The target is an ATP-binding protein from Cytophaga.

Target sequence: MNNKIKIVRDPQNLKAVRDFVSTTLQGMSIPDPEINMMVLAVDEVCANRMLHNPLDPQDKNNNNIELEINNNNHLTFLIRDTGDLYDINKHEEPDIHKLIAEKRKGGIGLMLVKKIMDSIEISRSEPYTVLLLHKTLKLV

Starting minibinder sequence: MLIPKLLSSEEFLDFKLIMRLIVAGEVYGMSAPEYREFFSELKEYVKDHFEKDSEARQEVLEFLDEMEKEALEEAQ

Computed backbone of the complex, before any changes:
């Protein structure tokens, strides 16, 4: 059915992202525990993109995040926006004070995403930054 | 159960923080006694900040029980 969503890069829209991921993955017969983890990962990535790429009121056409979900025996989340490139594959040391301080802003240090996903790829395809999150699902 | 759908936006932010702390603890390499204390504190936080007797609170507490079990098995 519909495997794509486009939302404005505003934290108030993160609930729509979470609902979209949940509904889409339920439609793919993915078990609830797996869906819970996927929602966490995608929410964290989207929140991170929103935090580091604030809305530009002067450029309304470039204030969106696009999310596409595919499952061909490998679950893939494609997330793209027109913000800056950031290498999320770099190793980050735990910093509990920083995690607490950033509680409400979303993901500084994307270690949760790295734990949940099998791999994360980031690239630039002008004018977009493109993130690909990959997860191999266990057989049912 | 789809835990994220049960949570208010405020509760979801707390849930996500809890998950970040769990992952940070795994990277740090906690001992079994440290894990027990760590998860005890997380459960108390959930009890204090999630709506009493809600399905959301119960599901998150059950989820934390499972995460603790897995962490203790790996810590050996």
């Amino acid at each position: 059915m519909n495997n794509k969503i486009k939302i404005v890069r505003d934290p108030q829209n993160l609930k729509a992202v979470r609902d979209f991921v949940s509904t889409t993955l339920q439609g793919m017969s993915i078990p609830d525990p797996e869906i819970n983890m996927m929602v966490l990962a995608v929410d964290e990535v989207c929140a991170n993109r929103m935090l580091h790429n604030p809305l530009d009121p002067q450029d309304k056409n470039n204030n969106n995040i696009e999310l596409e979900i595919n499952n061909n025996n490998h679950l893939t989340f494609l997330i793209r926006d027109t913000g800056d490139l950031y290498d999320i594959n770099k190793h980050e040391e735990p910093d509990i004070h920083k995690l607490i301080a950033e509680k409400r802003k979303g993901g500084i240090g994307l270690m949760l995403v790295k734990k949940i996903m099998d791999s994360i790829e980031i690239s630039r395809s002008e004018p977009y930054t493109v993130l690909l999150l990959h997860k191999t699902l266990k057989l049912v | 159960m789809l835990i994220p759908k049960l949570l208010s936006s405020e509760e979801f932010l707390d849930f996500k923080l809890i998950m970040r702390l769990i992952v940070a603890g795994e990277v740090y390499g906690m001992s079994a006694p440290e894990y027990r204390e760590f998860f005890s504190e997380l459960k108390e936080y959930v009890k204090d900040h999630f709506e009493k007797d809600s399905e959301a609170r119960q599901e998150v507490l059950e989820f934390l029980d499972e995460m603790e079990k897995e962490a203790l098995e790996e810590a050996q």

All structures and outcomes here come from computational prediction rather than measurement, and real binding may differ.

## Mutant 1

With the binder swaps F15Y, M19H and Q76N, this mutant outperformed the starting design in silico and became the template for further swaps. On the binder's first helix, His19 kept methionine's contacts with target Leu40 and Leu112 and added Met37. Tyr15 rested on target Leu40 as phenylalanine had, while the binder's last residue stayed off the interface. The wider reach of His19 may have helped, though it was not tested alone.

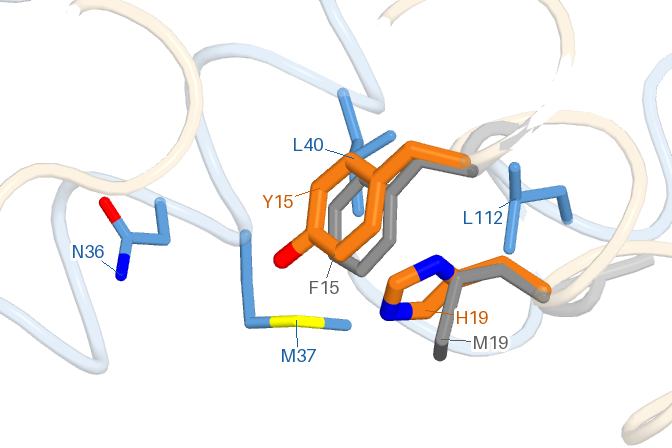
M19H and F15Y beside target Met37, Leu40 and Leu112, with old side chains gray, new ones orange and target residues blue. The close-ups each come from a single predicted structure, whose polar contacts are dashed; some don't hold up in repeat predictions, and the text doesn't count them.

## Mutant 2

P4V, S9D and R20M together outperformed the template by a wide margin in silico, and all three were kept. In the binder's N-terminal loop, Val4 gained a backbone hydrogen bond to target Asn36; valine has the amide hydrogen that proline lacks. Asp9 turned a glancing contact with target Arg18 into a salt bridge. Met20 gave up arginine's salt bridge to target Glu44 and hydrogen bond to Lys105, lying instead against Glu44, Ile108, Gly109 and Leu112, a mostly nonpolar patch that plausibly suited it.

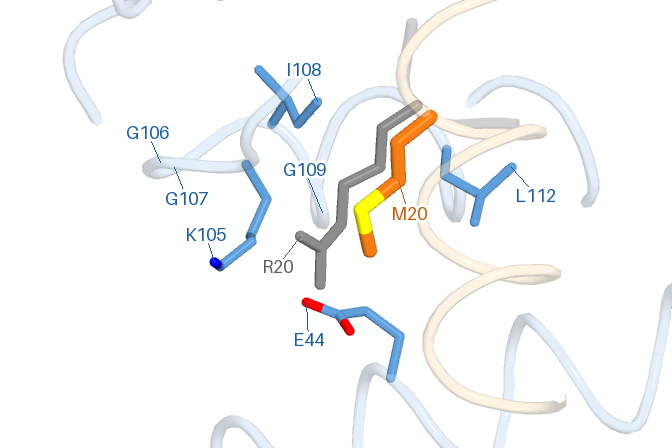
R20M among target Glu44, Lys105, Ile108, Gly109 and Leu112.

## Mutant 3

The mutant carrying D9V, H19I and A24M underperformed badly in silico. Uncharged Val9 could not keep the salt bridge to target Arg18, and Ile19 lost target Leu112. Met24 reached target Pro94, Ile96, Leu99 and Met111, where alanine had touched only Ile100, but this broader contact apparently did not offset the losses.

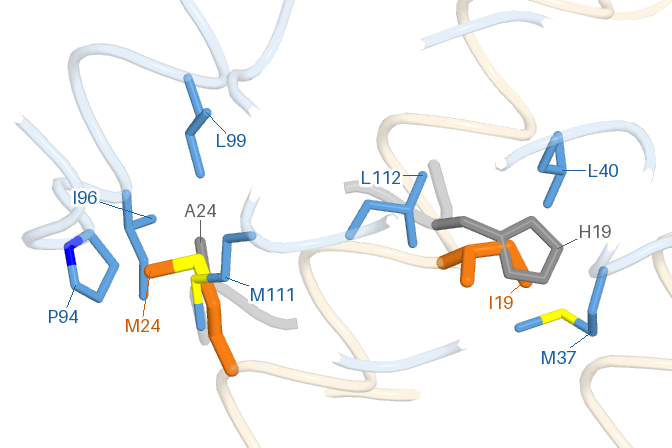
A24M and H19I with target Met37, Leu40, Pro94, Ile96, Leu99, Met111 and Leu112.

## Mutant 4

M1N, K16Y and H19L left the design far behind the template in silico. The binder could not be placed reliably, so only the old contacts offered clues. Its Lys16 had formed salt bridges with target Asp43 and Glu44, which neutral tyrosine could not reproduce.

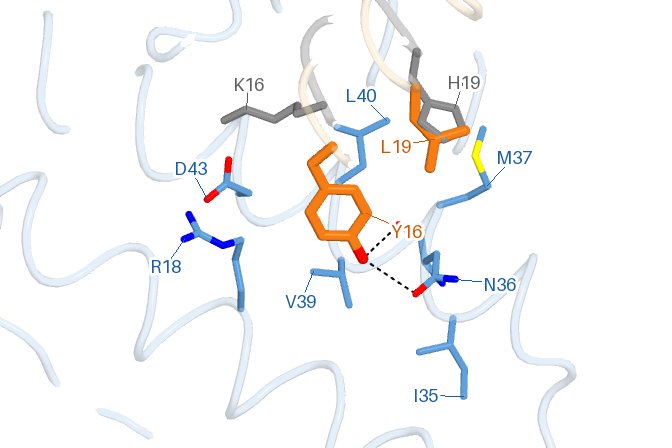
K16Y and H19L near target Met37, Leu40 and Asp43.

## Mutant 5

Combining L2F, E26R and E41K produced a mutant that strongly underperformed in silico. Phe2 retained leucine's packing on target Gln26, Asp32 and Ile35 and added Ser22, but lost the backbone hydrogen bond to Asp32. Binder Glu26 and Glu41 had paired with target Lys115 and Lys103, respectively. Both pairs vanished, as expected when positive side chains face lysines.

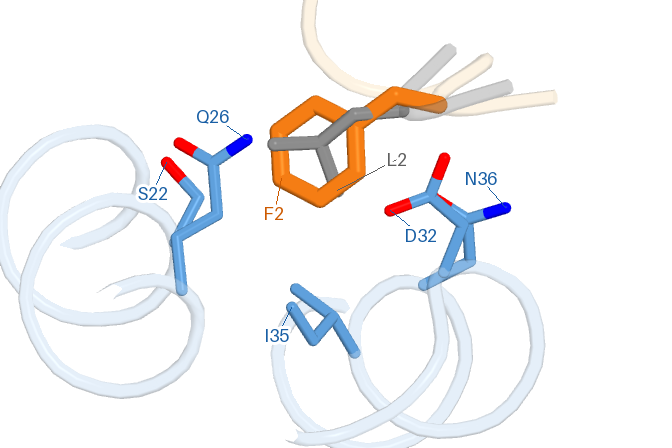
L2F beside target Ser22, Gln26, Asp32 and Ile35.

## Mutant 6

After M1Q, K16E and E26Q, the design underperformed heavily in silico. Its docking was too uncertain to read new contacts. In the template's arrangement, Glu16 would have faced the like charges of target Asp43 and Glu44, and Gln26 would have lacked the charge that paired with target Lys115.

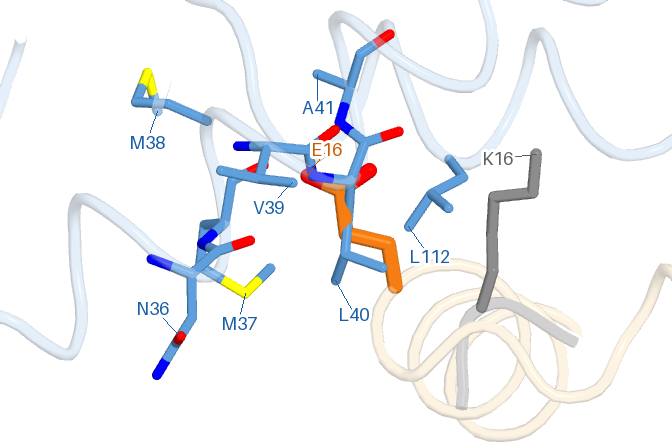
K16E laid onto the template's pose, near target Val39, Leu40 and Leu112.

## Mutant 7

K16E, M20L and V23M also fell far short of the template in silico, with no dependable binding arrangement. The charge reversal at binder position 16 was again a likely cause. However, the other swaps altered side chains that had rested on target Ile108, Leu112 and Met111, so they could not be cleared.

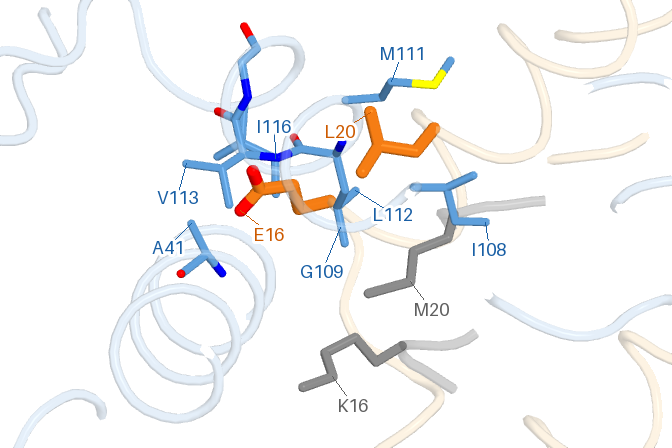
K16E and M20L laid onto the template's pose, with target Ile108, Gly109, Met111 and Leu112.

## Mutant 8

The swaps L2R, I3Y and F12Q sharply underperformed in silico, and the model found no trustworthy placement. Binder Phe12 had spread its ring across target Arg18, Val39, Leu40 and Asp43, while Leu2 had leaned on target Ile35 and its neighbours. Making both polar may have removed useful packing. Binder Ile3 had bonded to target Asn36 through its backbone, so that side chain's role was less clear.

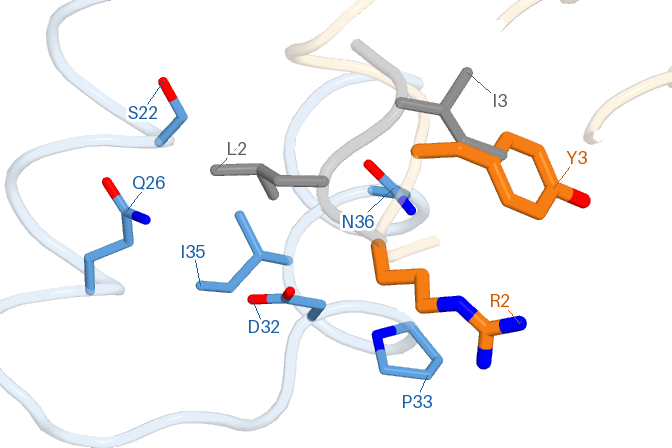
L2R and I3Y laid onto the template's pose, near target Gln26, Asp32, Ile35 and Asn36.

## Mutant 9

M1P, L2P and E41D performed about level with the template in silico and were not kept. Both prolines lost their predecessors' backbone hydrogen bonds, to target Asn36 and Asp32 respectively, though Pro2 still sat against target Gln26, Asp32 and Ile35. The shorter Asp41, on the binder's second helix, no longer held target Lys103. These particular bonds therefore seemed dispensable.

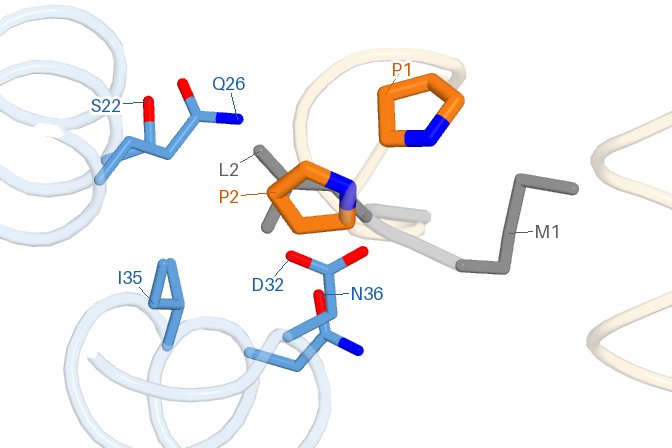
L2P and M1P beside target Gln26, Asp32, Ile35 and Asn36.

## Mutant 10

With L17N, H19W and G25Q, the mutant underperformed by a large margin in silico. Polar Asn17 lost leucine's packing on target Arg104 and Lys105, whose long carbon stems can support a hydrophobic neighbour. Trp19 touched the same target residues as histidine, and Gln25 only grazed target Ile100, as glycine had. The loss at position 17 or tryptophan's bulk could have been responsible.

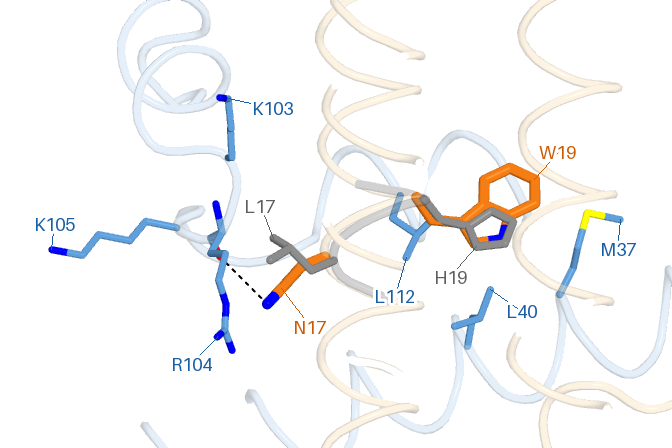
H19W and L17N with target Met37, Leu40, Arg104, Lys105 and Leu112.

## Mutant 11

H19L, Y28V and M67L underperformed the template in silico. Leu19 held only target Met37, losing Leu40 and Leu112, so a more hydrophobic side chain did not guarantee a better fit. The smaller Val28 kept target His97 but traded Ile100 for Ile96. Binder position 67 stayed away from the target.

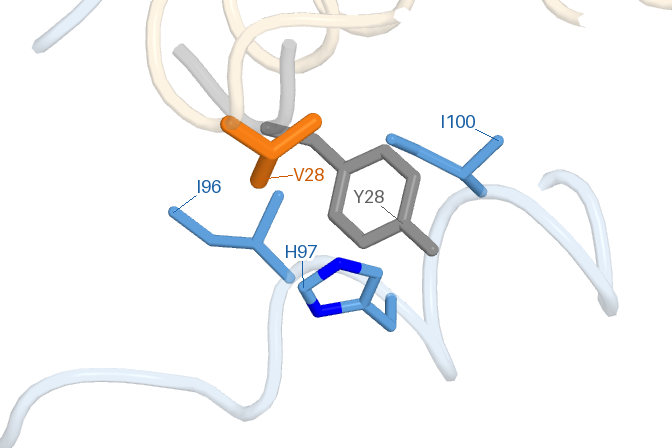
Y28V beside target Ile96, His97 and Ile100.

## Mutant 12

The set Y15F, K16R and V27R markedly underperformed in silico. Phe15 still lay on target Leu40, and Arg16 preserved both salt bridges, although it and binder Met20 stopped packing on target Glu44. Arg27 exchanged valine's contact with target Ile96 for a salt bridge to Glu93. These modest changes did not readily explain so large a drop.

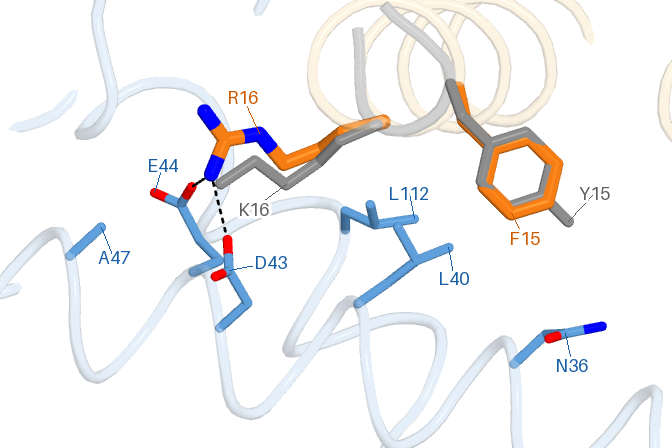
K16R and Y15F near target Leu40, Asp43 and Glu44.

## Mutant 13

In silico, M20L, L21D and F38Y underperformed the template severely. Branched Leu20 kept target Leu112 but shifted from Glu44, Ile108 and Gly109 toward Leu99 and Met111, suggesting that methionine's flexible chain fitted the original patch better. Asp21 lost leucine's contact with target Lys103 and formed no salt bridge in return. Tyr38 lost a faint contact with target Ile100.

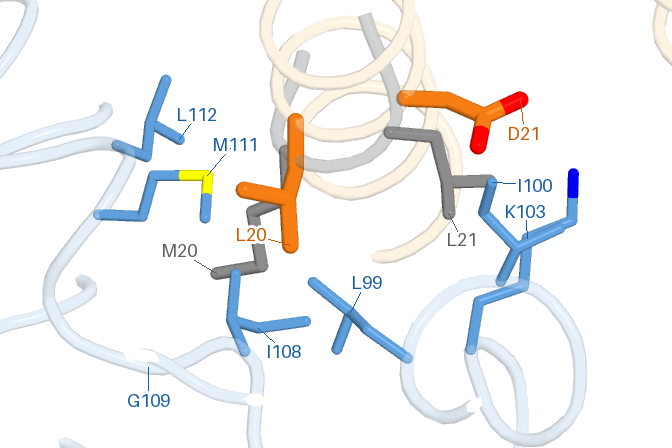
M20L and L21D among target Leu99, Ile100, Lys103, Ile108, Met111 and Leu112.

## Mutant 14

A mutant with A24M, E26I and E41R underperformed in silico. Met24 reached target Pro94 and Leu99 in place of Ile100, while Ile26 and Arg41 lost the salt bridges to target Lys115 and Lys103. Binder Asp14 picked up Lys103, but binder Met20 slipped off target Glu44. That slip had also accompanied A24M in mutant 3, hinting that extra bulk here shifted the helix.

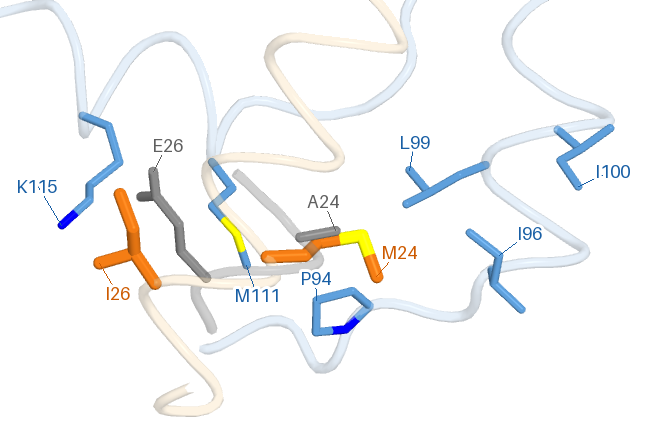
A24M and E26I with target Pro94, Leu99, Ile100 and Lys115.

## Mutant 15

M1R, H19A and M20E greatly underperformed in silico, leaving the binder's position unresolved. Alanine was probably too short to span target Met37, Leu40 and Leu112 as histidine had. Glu20 would have brought a negative charge into a largely nonpolar patch next to target Glu44.

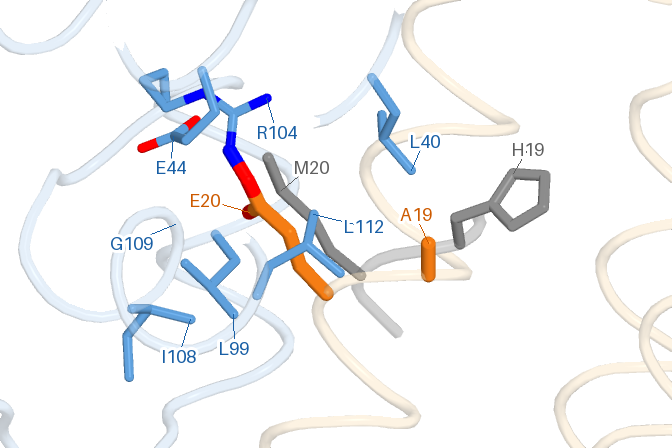
M20E and H19A near target Leu40, Glu44, Ile108 and Leu112.

## Mutant 16

The combination of M1F, L21P and E26M underperformed steeply in silico and yielded no credible docking. Proline breaks helical hydrogen bonding, so Pro21 may have distorted the binder's main contact helix where leucine had met target Lys103. Met26 also removed the charge facing target Lys115.

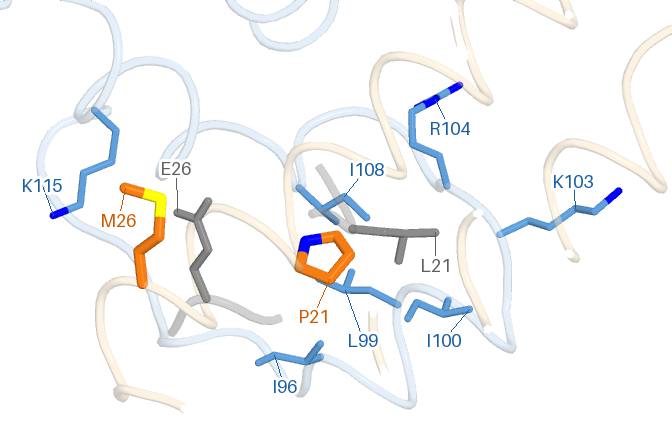
L21P and E26M near target Ile100, Lys103 and Lys115.

## Mutant 17

M1Q, L2P and K5D outperformed the template in silico and were carried forward. The backbone hydrogen bond at binder position 1 moved from target Asn36 to Asp32, while Pro2 kept leucine's packing but lost its own bond to Asp32. Asp5 hydrogen-bonded to target Ser22 and Gln26, where lysine had packed on Ser22 and bonded to Thr23. A short carboxylate plausibly suited those two donors, though the credit belonged to the set. M1Q had also appeared in mutant 6, pointing to the other swaps for that decline.

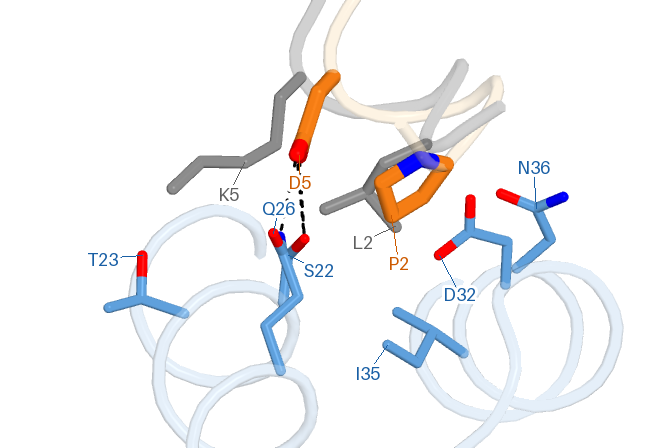
L2P and K5D with target Ser22, Thr23, Gln26, Asp32 and Ile35.

## Mutant 18

E41D, K43R and K52P roughly matched the new template in silico, which was therefore retained. Binder Glu41 had no stable target contact in this template, whereas Asp41 formed a salt bridge with target Lys103. Binder positions 43 and 52 remained off the interface. As in mutant 9, this bridge seemed to matter little.

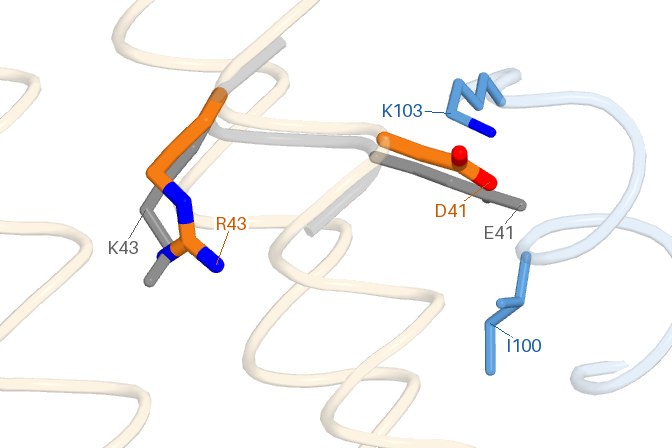
E41D and K43R with target Ile100 and Lys103.

## The resulting design

Mutant 17 was the best overall. It accumulated the swaps of mutants 1, 2 and 17, had a confidently modelled interface, and far outperformed the starting design in silico.

Final sequence: QPIVDLLSDEEFLDYKLIHMLIVAGEVYGMSAPEYREFFSELKEYVKDHFEKDSEARQEVLEFLDEMEKEALEEAN

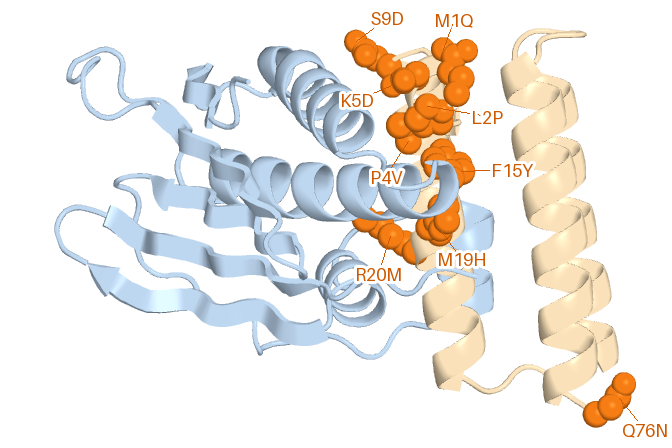
The whole final complex, with the target pale blue, the binder pale orange and side chains that differ from the start as orange spheres.

## What the target wants

The predictions favored an interface carried by the binder's first helix and N-terminal loop, although grouped swaps left individual contributions uncertain. The helix's preferred packing residues were aromatic Phe12 over target Val39 and Leu40, Tyr15 on Leu40, and His19 spanning Met37, Leu40 and Leu112. Flexible Met20 suited target Ile108, Gly109 and Leu112, with nonpolar Leu17 on target Lys105 and Val23 on target Met111.

Around that core, the predictions favored complementary charges: binder Asp9 for target Arg18, binder Lys16 for target Asp43 and Glu44, and binder Glu26 for target Lys115. In the loop, they favored backbone hydrogen bonds from Ile3 and Val4 to target Asn36, proline or leucine at position 2 against target Ile35, and Asp5 facing target Ser22 and Gln26.

Swaps to avoid, on the same computed evidence, were those that removed or reversed these charges, made the packing positions polar, enlarged Ala24 or put proline inside the contact helix. Even similar-looking replacements for Lys16 and Met20 appeared only in underperforming mutants, as did every replacement for His19. A salt bridge from binder position 41 to target Lys103 appeared optional.